# Fitting a minibinder to an SMI1/KNR4 family protein

The site on this SMI1/KNR4 family protein from Photobacterium damselae mixes greasy side chains with charged ones and exposed backbone. A binder must cover the nonpolar surface without stranding polar groups away from water. All structures and binding changes here come from computation, not observation.

Target: MKLMNLDEIQKGLDEEFLPLEPILEGFRLKEPGLESDILDKLAVRISVLFPSDFRQIISKYDFGNFTIGPIVFCATGDYVEEIVECNESVTWWGKGLKPANLIMIANSDPYAIILDVNSGEVLTIDPEFGASKAITVASSFDAFIRGIGSIFLLRNNSDNKEALAEFVKNAVGSHDKNFWSFLAN

Starting 70-residue minibinder: MSEEKFEKALEKLRELAKSLPKARLKEIAERFRKAKGKSAPVLAYFAEFLKENQGATEEEAEEALEEIAD

Backbone model:
């Protein structure tokens, strides 16, 4: 069993969803993503430096209308403003000041999907339990995207969804099996 | 748009509805409604999803459908 790369994930999503567009839209990795200067302006607006893998991926693929399984990056066409709004209206952080390095990048009700721009790790925060229950679900954004893409495309043909979840959890460096089991089922 | 394509998209939406957040499902159901006029099959799938997967009563599901119709 092998973690899919982004080109393989894009092809799998195209095969599944392209024949159904425009009736069912928002489920493919389209190109191009954000221009470099737009990303630089976003980084200034929210006072962070993005990890290089995050920059490369959101420059190549358009996340402005992208949902995969329960994970919604954006549905409005404007991922820049989505990120700004999620990180100005910090409803997903508990009491106190949000750490500057933690940036919400997607939503998977109830979870806020968080990028730690210092470590490059991806975390989940359940707003009901607050930041004290934040847990790493991937070692990098690249790993995270490949993990969620692989689970989504492979789970329907898997004889053992828990084995798939366990494999992906380990392959992406997750500290949390439950998140990946949730995605697999 | 062919009837066959519309039915395939509805079947796919039913499959996706098991994991989609409620707000996202509501947006998609509205697009189906507009694409087919009164898209009763889409609304029925959405109402069934709410009752089966989120514990909504029949009354709560119908209230959610009226919200989409606006």
């Amino acid at each position: 069993m092998k973690l899919m790369n982004l080109d393989e994930i894009q092809k799998g999503l195209d095969e599944e969803f392209l024949p159904l567009e425009p009736i069912l839209e928002g489920f493919r990795l389209k190109e191009p993503g954000l221009e470099s200067d737009i990303l630089d302006k976003l980084a200034v607006r929210i006072s962070v430096l993005f990890p290089s893998d995050f920059r490369q991926i959101i420059s190549k693929y358009d996340f402005g209308n992208f949902t995969i399984g329960p994970i919604v990056f954006c549905a409005t066409g404007d991922y820049v403003e989505e990120i700004v709004e999620c990180n100005e209206s910090v409803t997903w952080w508990g009491k106190g000041l949000k750490p500057a390095n933690l940036i919400m990048i997607a939503n998977s009700d109830p979870y806020a999907i968080i990028l730690d721009v210092n470590s490059g790790e991806v975390l989940t925060i359940d707003p009901e339990f607050g930041a004290s229950k934040a847990i790493t679900v991937a070692s990098s954004f690249d790993a995270f995207i490949r993990g969620i893409g692989s689970i989504f495309l492979l789970r329907n043909n898997s004889d053992n969804k828990e084995a798939l979840a366990e494999f992906v959890k380990n392959a992406v460096g997750s500290h949390d099996k439950n998140f990946w089991s949730f995605l697999a089922n | 748009m062919s009837e066959e394509k519309f039915e395939k998209a509805l079947e796919k939406l039913r499959e996706l509805a098991k994991s989609l957040p409620k707000a996202r499902l509501k947006e998609i159901a509205e697009r189906f409604r507009k694409a087919k006029g009164k898209s009763a099959p889409v609304l029925a799938y959405f109402a069934e999803f709410l009752k089966e997967n989120q514990g909504a009563t029949e009354e709560e599901a119908e209230e959610a459908l009226e919200e989409i119709a606006d």

Each variant is made from the working design, the best so far, and compared with it. Substitutions always belong to the binder.

## The turn between the first two helices

Problem: How does the variant with S19W, A23Y, R24Q and A56M fare against the target?

Solution: It is predicted to fare better and becomes the working design. At the end of the binder's first helix, S19 touches only target P70, whereas W19 also reaches G69, F152 and R155, plausibly burying more surface. In the second helix, Q24 keeps arginine's hydrogen bond to target T67 but loses the one to E25's backbone. Binder Y23 grazes target V72 and A75, and M56 makes no lasting contact. No single substitution can claim the gain.

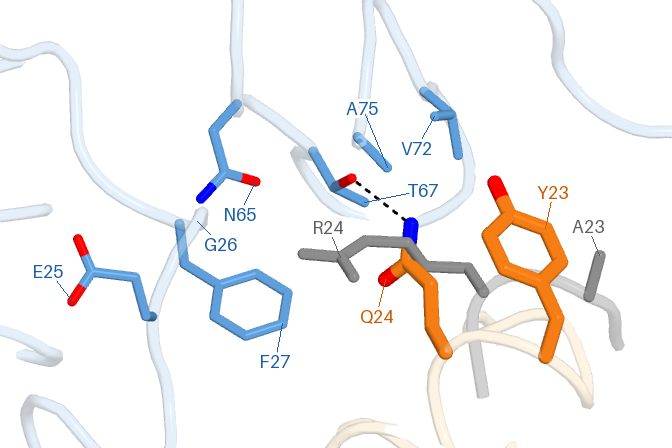
R24Q and A23Y near target E25, T67, V72 and A75, with old side chains gray, new ones orange and target residues blue. These views use one predicted model apiece and draw its polar contacts as dashes; some don't hold up in repeat predictions, and the text doesn't count them.

Problem: Is binding enhanced by K5F, W19T, L20I and R31W?

Solution: No, predicted binding is greatly diminished, and no reliable complex emerges. Binder R31 hydrogen-bonds to the backbone of target I23 and E25, a role tryptophan is poorly shaped to fill. Threonine also lacks the broad ring of binder W19, so either loss could matter.

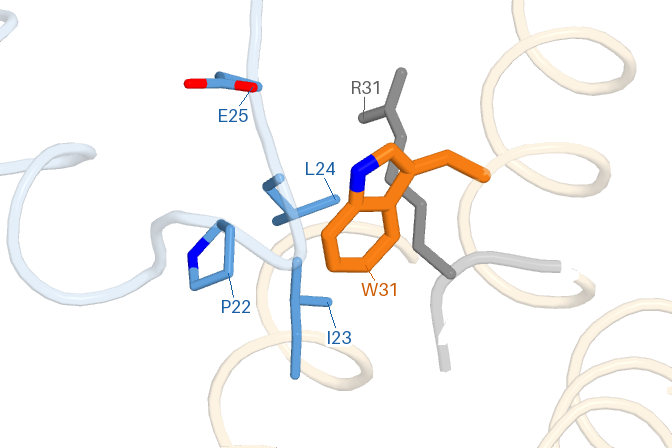
R31W beside target P22, I23, L24 and E25.

## The face of the first helix

Problem: Do A9S, L13K, E15Q and I28L improve complementarity?

Solution: No, modelled binding worsens sharply, leaving the binder's placement uncertain. Binder A9 and L13 lie by target L24, where polar replacements probably fit poorly. E15Q also removes the charge that pairs with target R155.

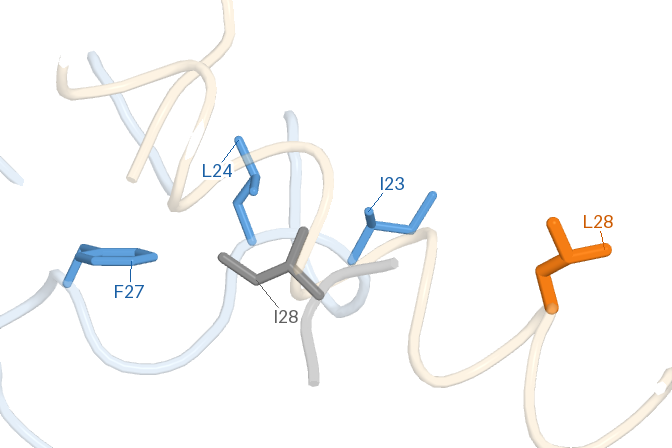
I28L, overlaid on the working design's pose, near target I23, L24 and F27.

Problem: If the binder carried M1Y, K12E, K18R and F32Y, would binding get stronger?

Solution: No, it is expected to weaken greatly, with no dependable binding geometry. Binder K12 lays its carbon chain against target F17, L20 and L24 and forms a salt bridge with E16. Glutamate would turn that attraction into repulsion, one plausible cause.

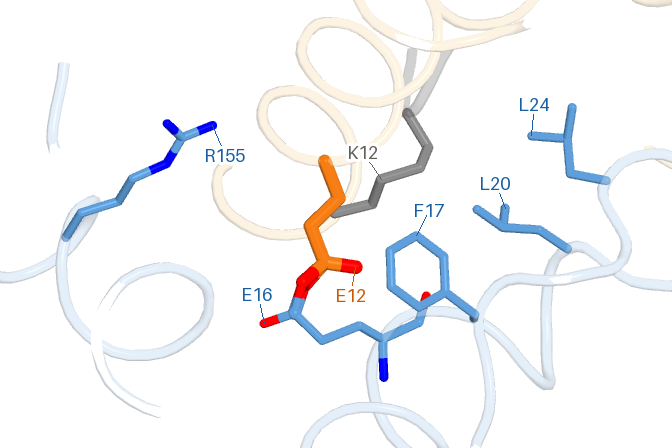
K12E among target E16, F17, L20, L24 and R155.

Problem: How does the variant with K8W, K12R, E15K and Q24M fare?

Solution: Far worse in the prediction, which settles on no clear arrangement. K12R preserves charge, but E15K would set a positive group beside target R155. Methionine cannot replace the hydrogen bond from binder Q24 to target T67.

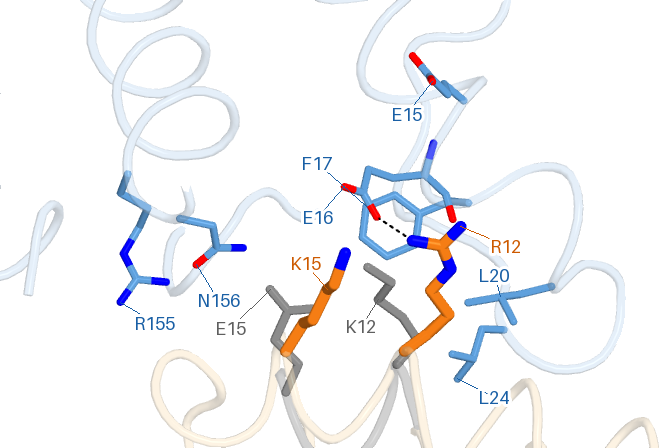
K12R and E15K near target E16, F17, R155 and N156.

## Around the target's I23 and L24

Problem: Is binding enhanced by K5T, L13A and E63K?

Solution: No, computed binding is essentially unaltered, so the working design stays. Binder T5 gives up lysine's hydrogen bond to the backbone of target E21 and only brushes P19 and L20. Position 13 grazes target L24 as either leucine or alanine, and position 63 stays off the interface. These positions appear tolerant.

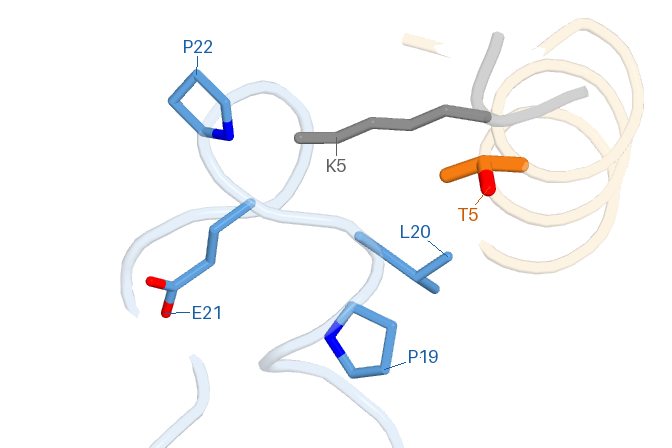
K5T beside target P19, L20, E21 and P22.

Problem: Do F6L, E27Q and Q54L improve complementarity?

Solution: Yes, predicted binding improves, and this variant becomes the working design. Binder L6 rests against target I23, which F6 no longer contacts steadily in the preceding design. The flexible leucine may fit more easily. Binder Q27 and L54 make no lasting target contact, though indirect effects remain possible.

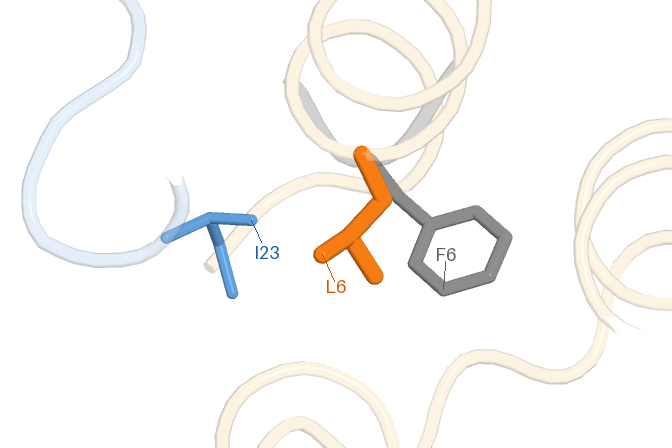
F6L next to target I23.

Problem: If the binder carried L13I, I28M and F32L, would binding get stronger?

Solution: No, it is predicted to weaken. Each new side chain keeps its predecessor's partners among target I23, L24 and F27. However, binder L6 loses target I23, and binder A9 loses target L20 and L24. Even swaps among hydrophobic residues may disturb neighboring packing.

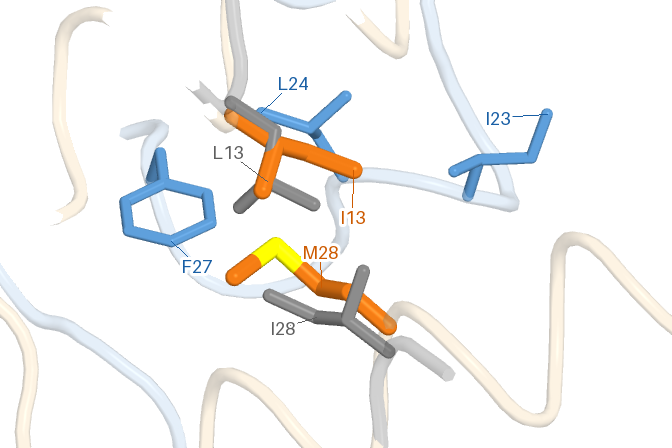
I28M and L13I near target I23, L24 and F27.

Problem: How does the variant with K5T, L13A, A35R and Y45I fare?

Solution: It is computed to fare better and takes over as the working design. Binder R35, in a loop, lies against target I23, which alanine only skims. T5 and A13 make lighter contacts than their predecessors, and I45 makes none steadily. K5T and L13A appeared in an earlier neutral variant, hinting that A35R or Y45I helps, but neither is isolated.

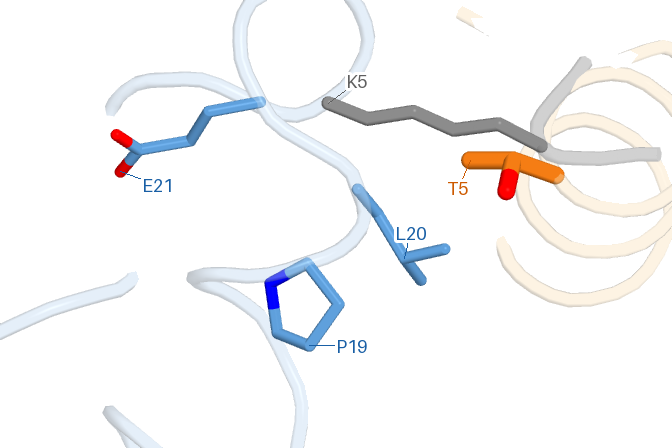
K5T near target P19, L20 and E21.

Problem: Is binding enhanced by A9S, E15D, R31S and F32Q?

Solution: No, predicted binding drops steeply, and no trustworthy complex forms. Binder A9, R31 and F32 all touch target I23, so smaller or more polar replacements probably weaken its cover. Aspartate at binder position 15 may also fall short of target R155.

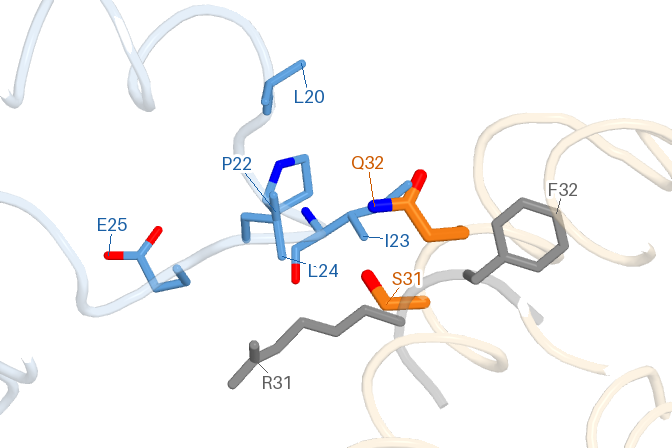
F32Q and R31S, overlaid on the working design's pose, near target I23, L24 and E25.

## Across from the target's phenylalanines

Problem: Do L6Y, W19F, I28M and F32K improve complementarity?

Solution: No, modelled binding is much worse, with the docking unresolved. Phenylalanine may cover less of the target surface from G69 to R155 than binder W19 does. F32K also brings a charge near target I23, so the cause is ambiguous.

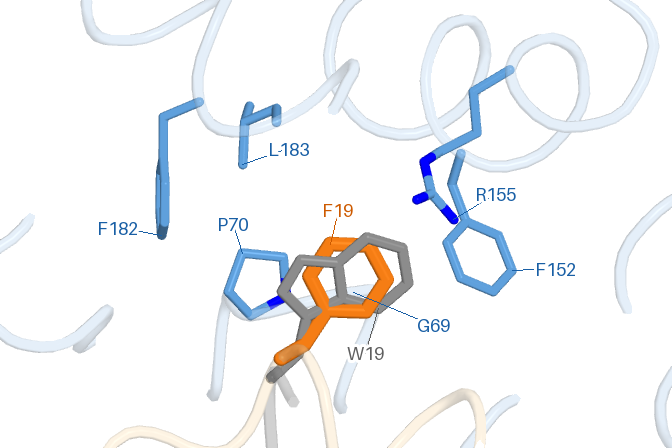
W19F near target G69, P70, F152 and R155.

Problem: If the binder carried L16Y, L20E, Y23W and R31K, would binding get stronger?

Solution: No, it is expected to be far weaker, with no convincing placement. Binder L16 nestles among target F17, F27 and F152, where tyrosine may be too bulky and polar. L20E would put a charge against target F27.

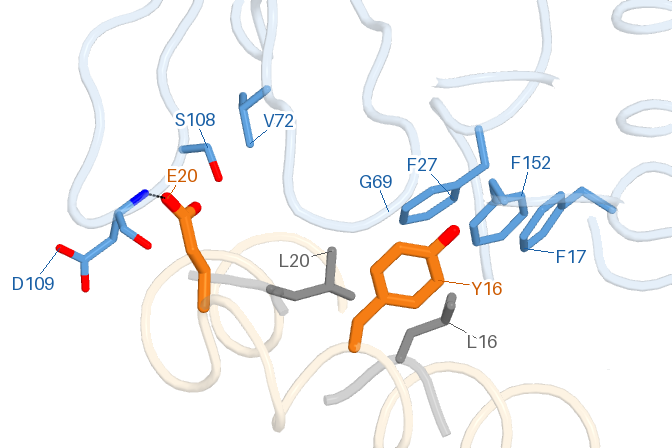
L16Y and L20E near target F17, F27 and F152.

Problem: How does the variant with T5W, K8V, E15Q and I28L fare?

Solution: It is predicted to fare worse. Binder W5 gains packing against target L20, E21 and I23 and a hydrogen bond to P19's backbone, but binder M1 loses its contacts. V8 and L28 keep the old partners, while Q15 loses the salt bridge to target R155. The losses apparently outweigh the new packing.

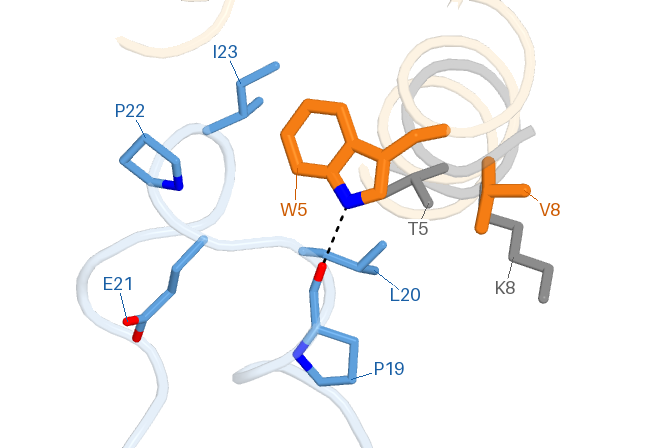
T5W and K8V along target P19, L20, E21 and I23.

Problem: Is binding enhanced by L16N, A47K, I68V and D70S?

Solution: No, computed binding is greatly diminished. Binder N16 loses leucine's packing against target F17 and F27 and only grazes F152 and R155. The other substituted positions never contact the target steadily, making a polar amide in this aromatic cluster the likeliest cause.

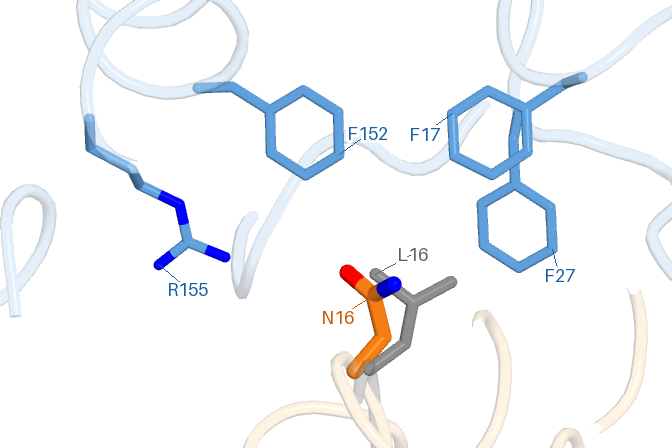
L16N among target F17, F27, F152 and R155.

Problem: Do M1V, L6F, E15D and W19I improve complementarity?

Solution: No, predicted binding worsens greatly. Binder I19 keeps target G69 and P70 but loses F152 and R155, and D15 loses the salt bridge to R155. Both seem too short. Binder V1 makes only light contact, though F6 does rest against target I23.

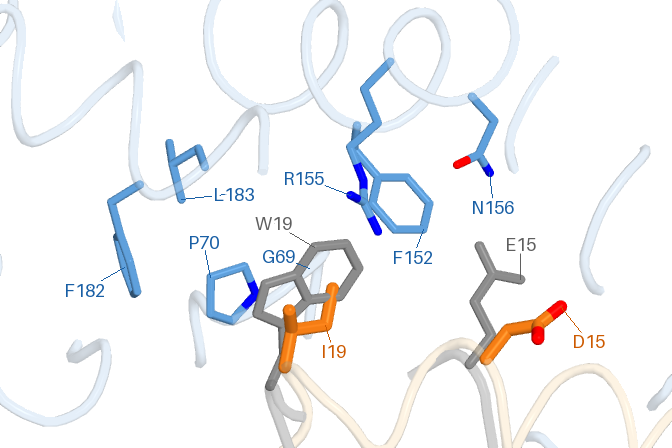
W19I and E15D near target G69, P70, F152 and R155.

Problem: If the binder carried A9V, W19M, L20I and Q24N, would binding get stronger?

Solution: No, it is predicted to weaken severely, and its position becomes uncertain. Methionine lacks the flat ring of binder W19, valine may crowd target L20 and I23, and asparagine may not reach target T67. These possibilities cannot be separated.

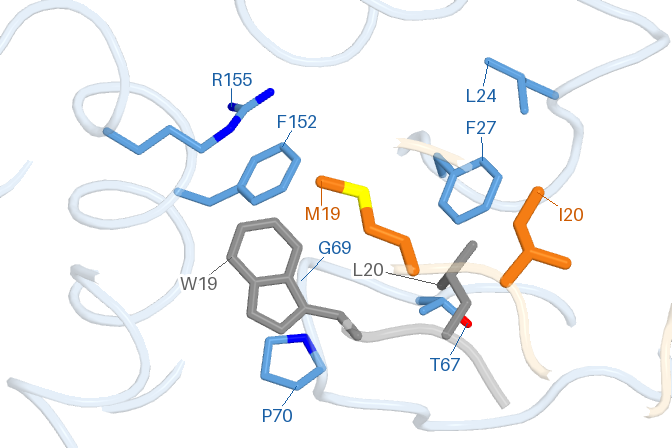
W19M and L20I, overlaid on the working design's pose, near target F27, G69, P70 and F152.

## The whole interface

The best design carries K5T, F6L, L13A, S19W, A23Y, R24Q, E27Q, A35R, Y45I, Q54L and A56M. It is predicted to bind far better than the start, with a confidently modelled interface.

Final design: MSEETLEKALEKARELAKWLPKYQLKQIAERFRKRKGKSAPVLAIFAEFLKENLGMTEEEAEEALEEIAD

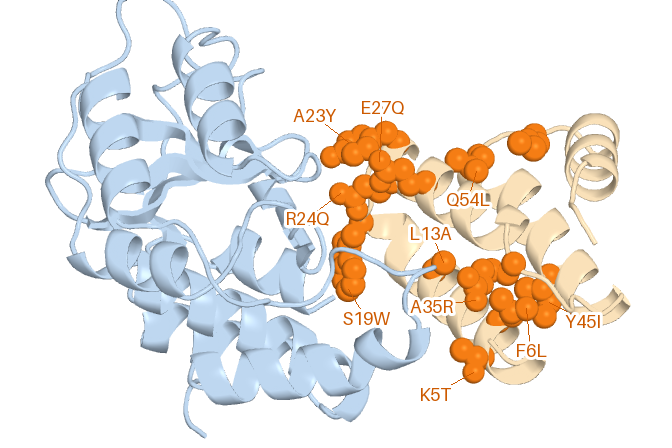
The final complex, with the target pale blue, the binder pale orange and side chains that differ from the start as orange spheres.

Because substitutions come in groups, each preference is an inference. The predictions favor a hydrophobic center: binder L16 among target F17, F27 and F152, binder L20 against F27, and the large ring of binder W19 spanning target G69, P70, F152 and R155. Binder M1, a small A9, I28 and the carbon chains of R31 and R35 cover the target's L20, I23 and L24.

Around this center, they favor polar side chains with sufficient reach: binder K12 for target E16, binder E15 for target R155, binder Q24 for target T67, and binder R31 and K18 for the backbone of target I23 and N185, respectively. They disfavor polar groups at binder positions 9, 16 and 20, smaller residues at 19, reversed charge at 12, and a shortened, neutral or positive side chain at 15.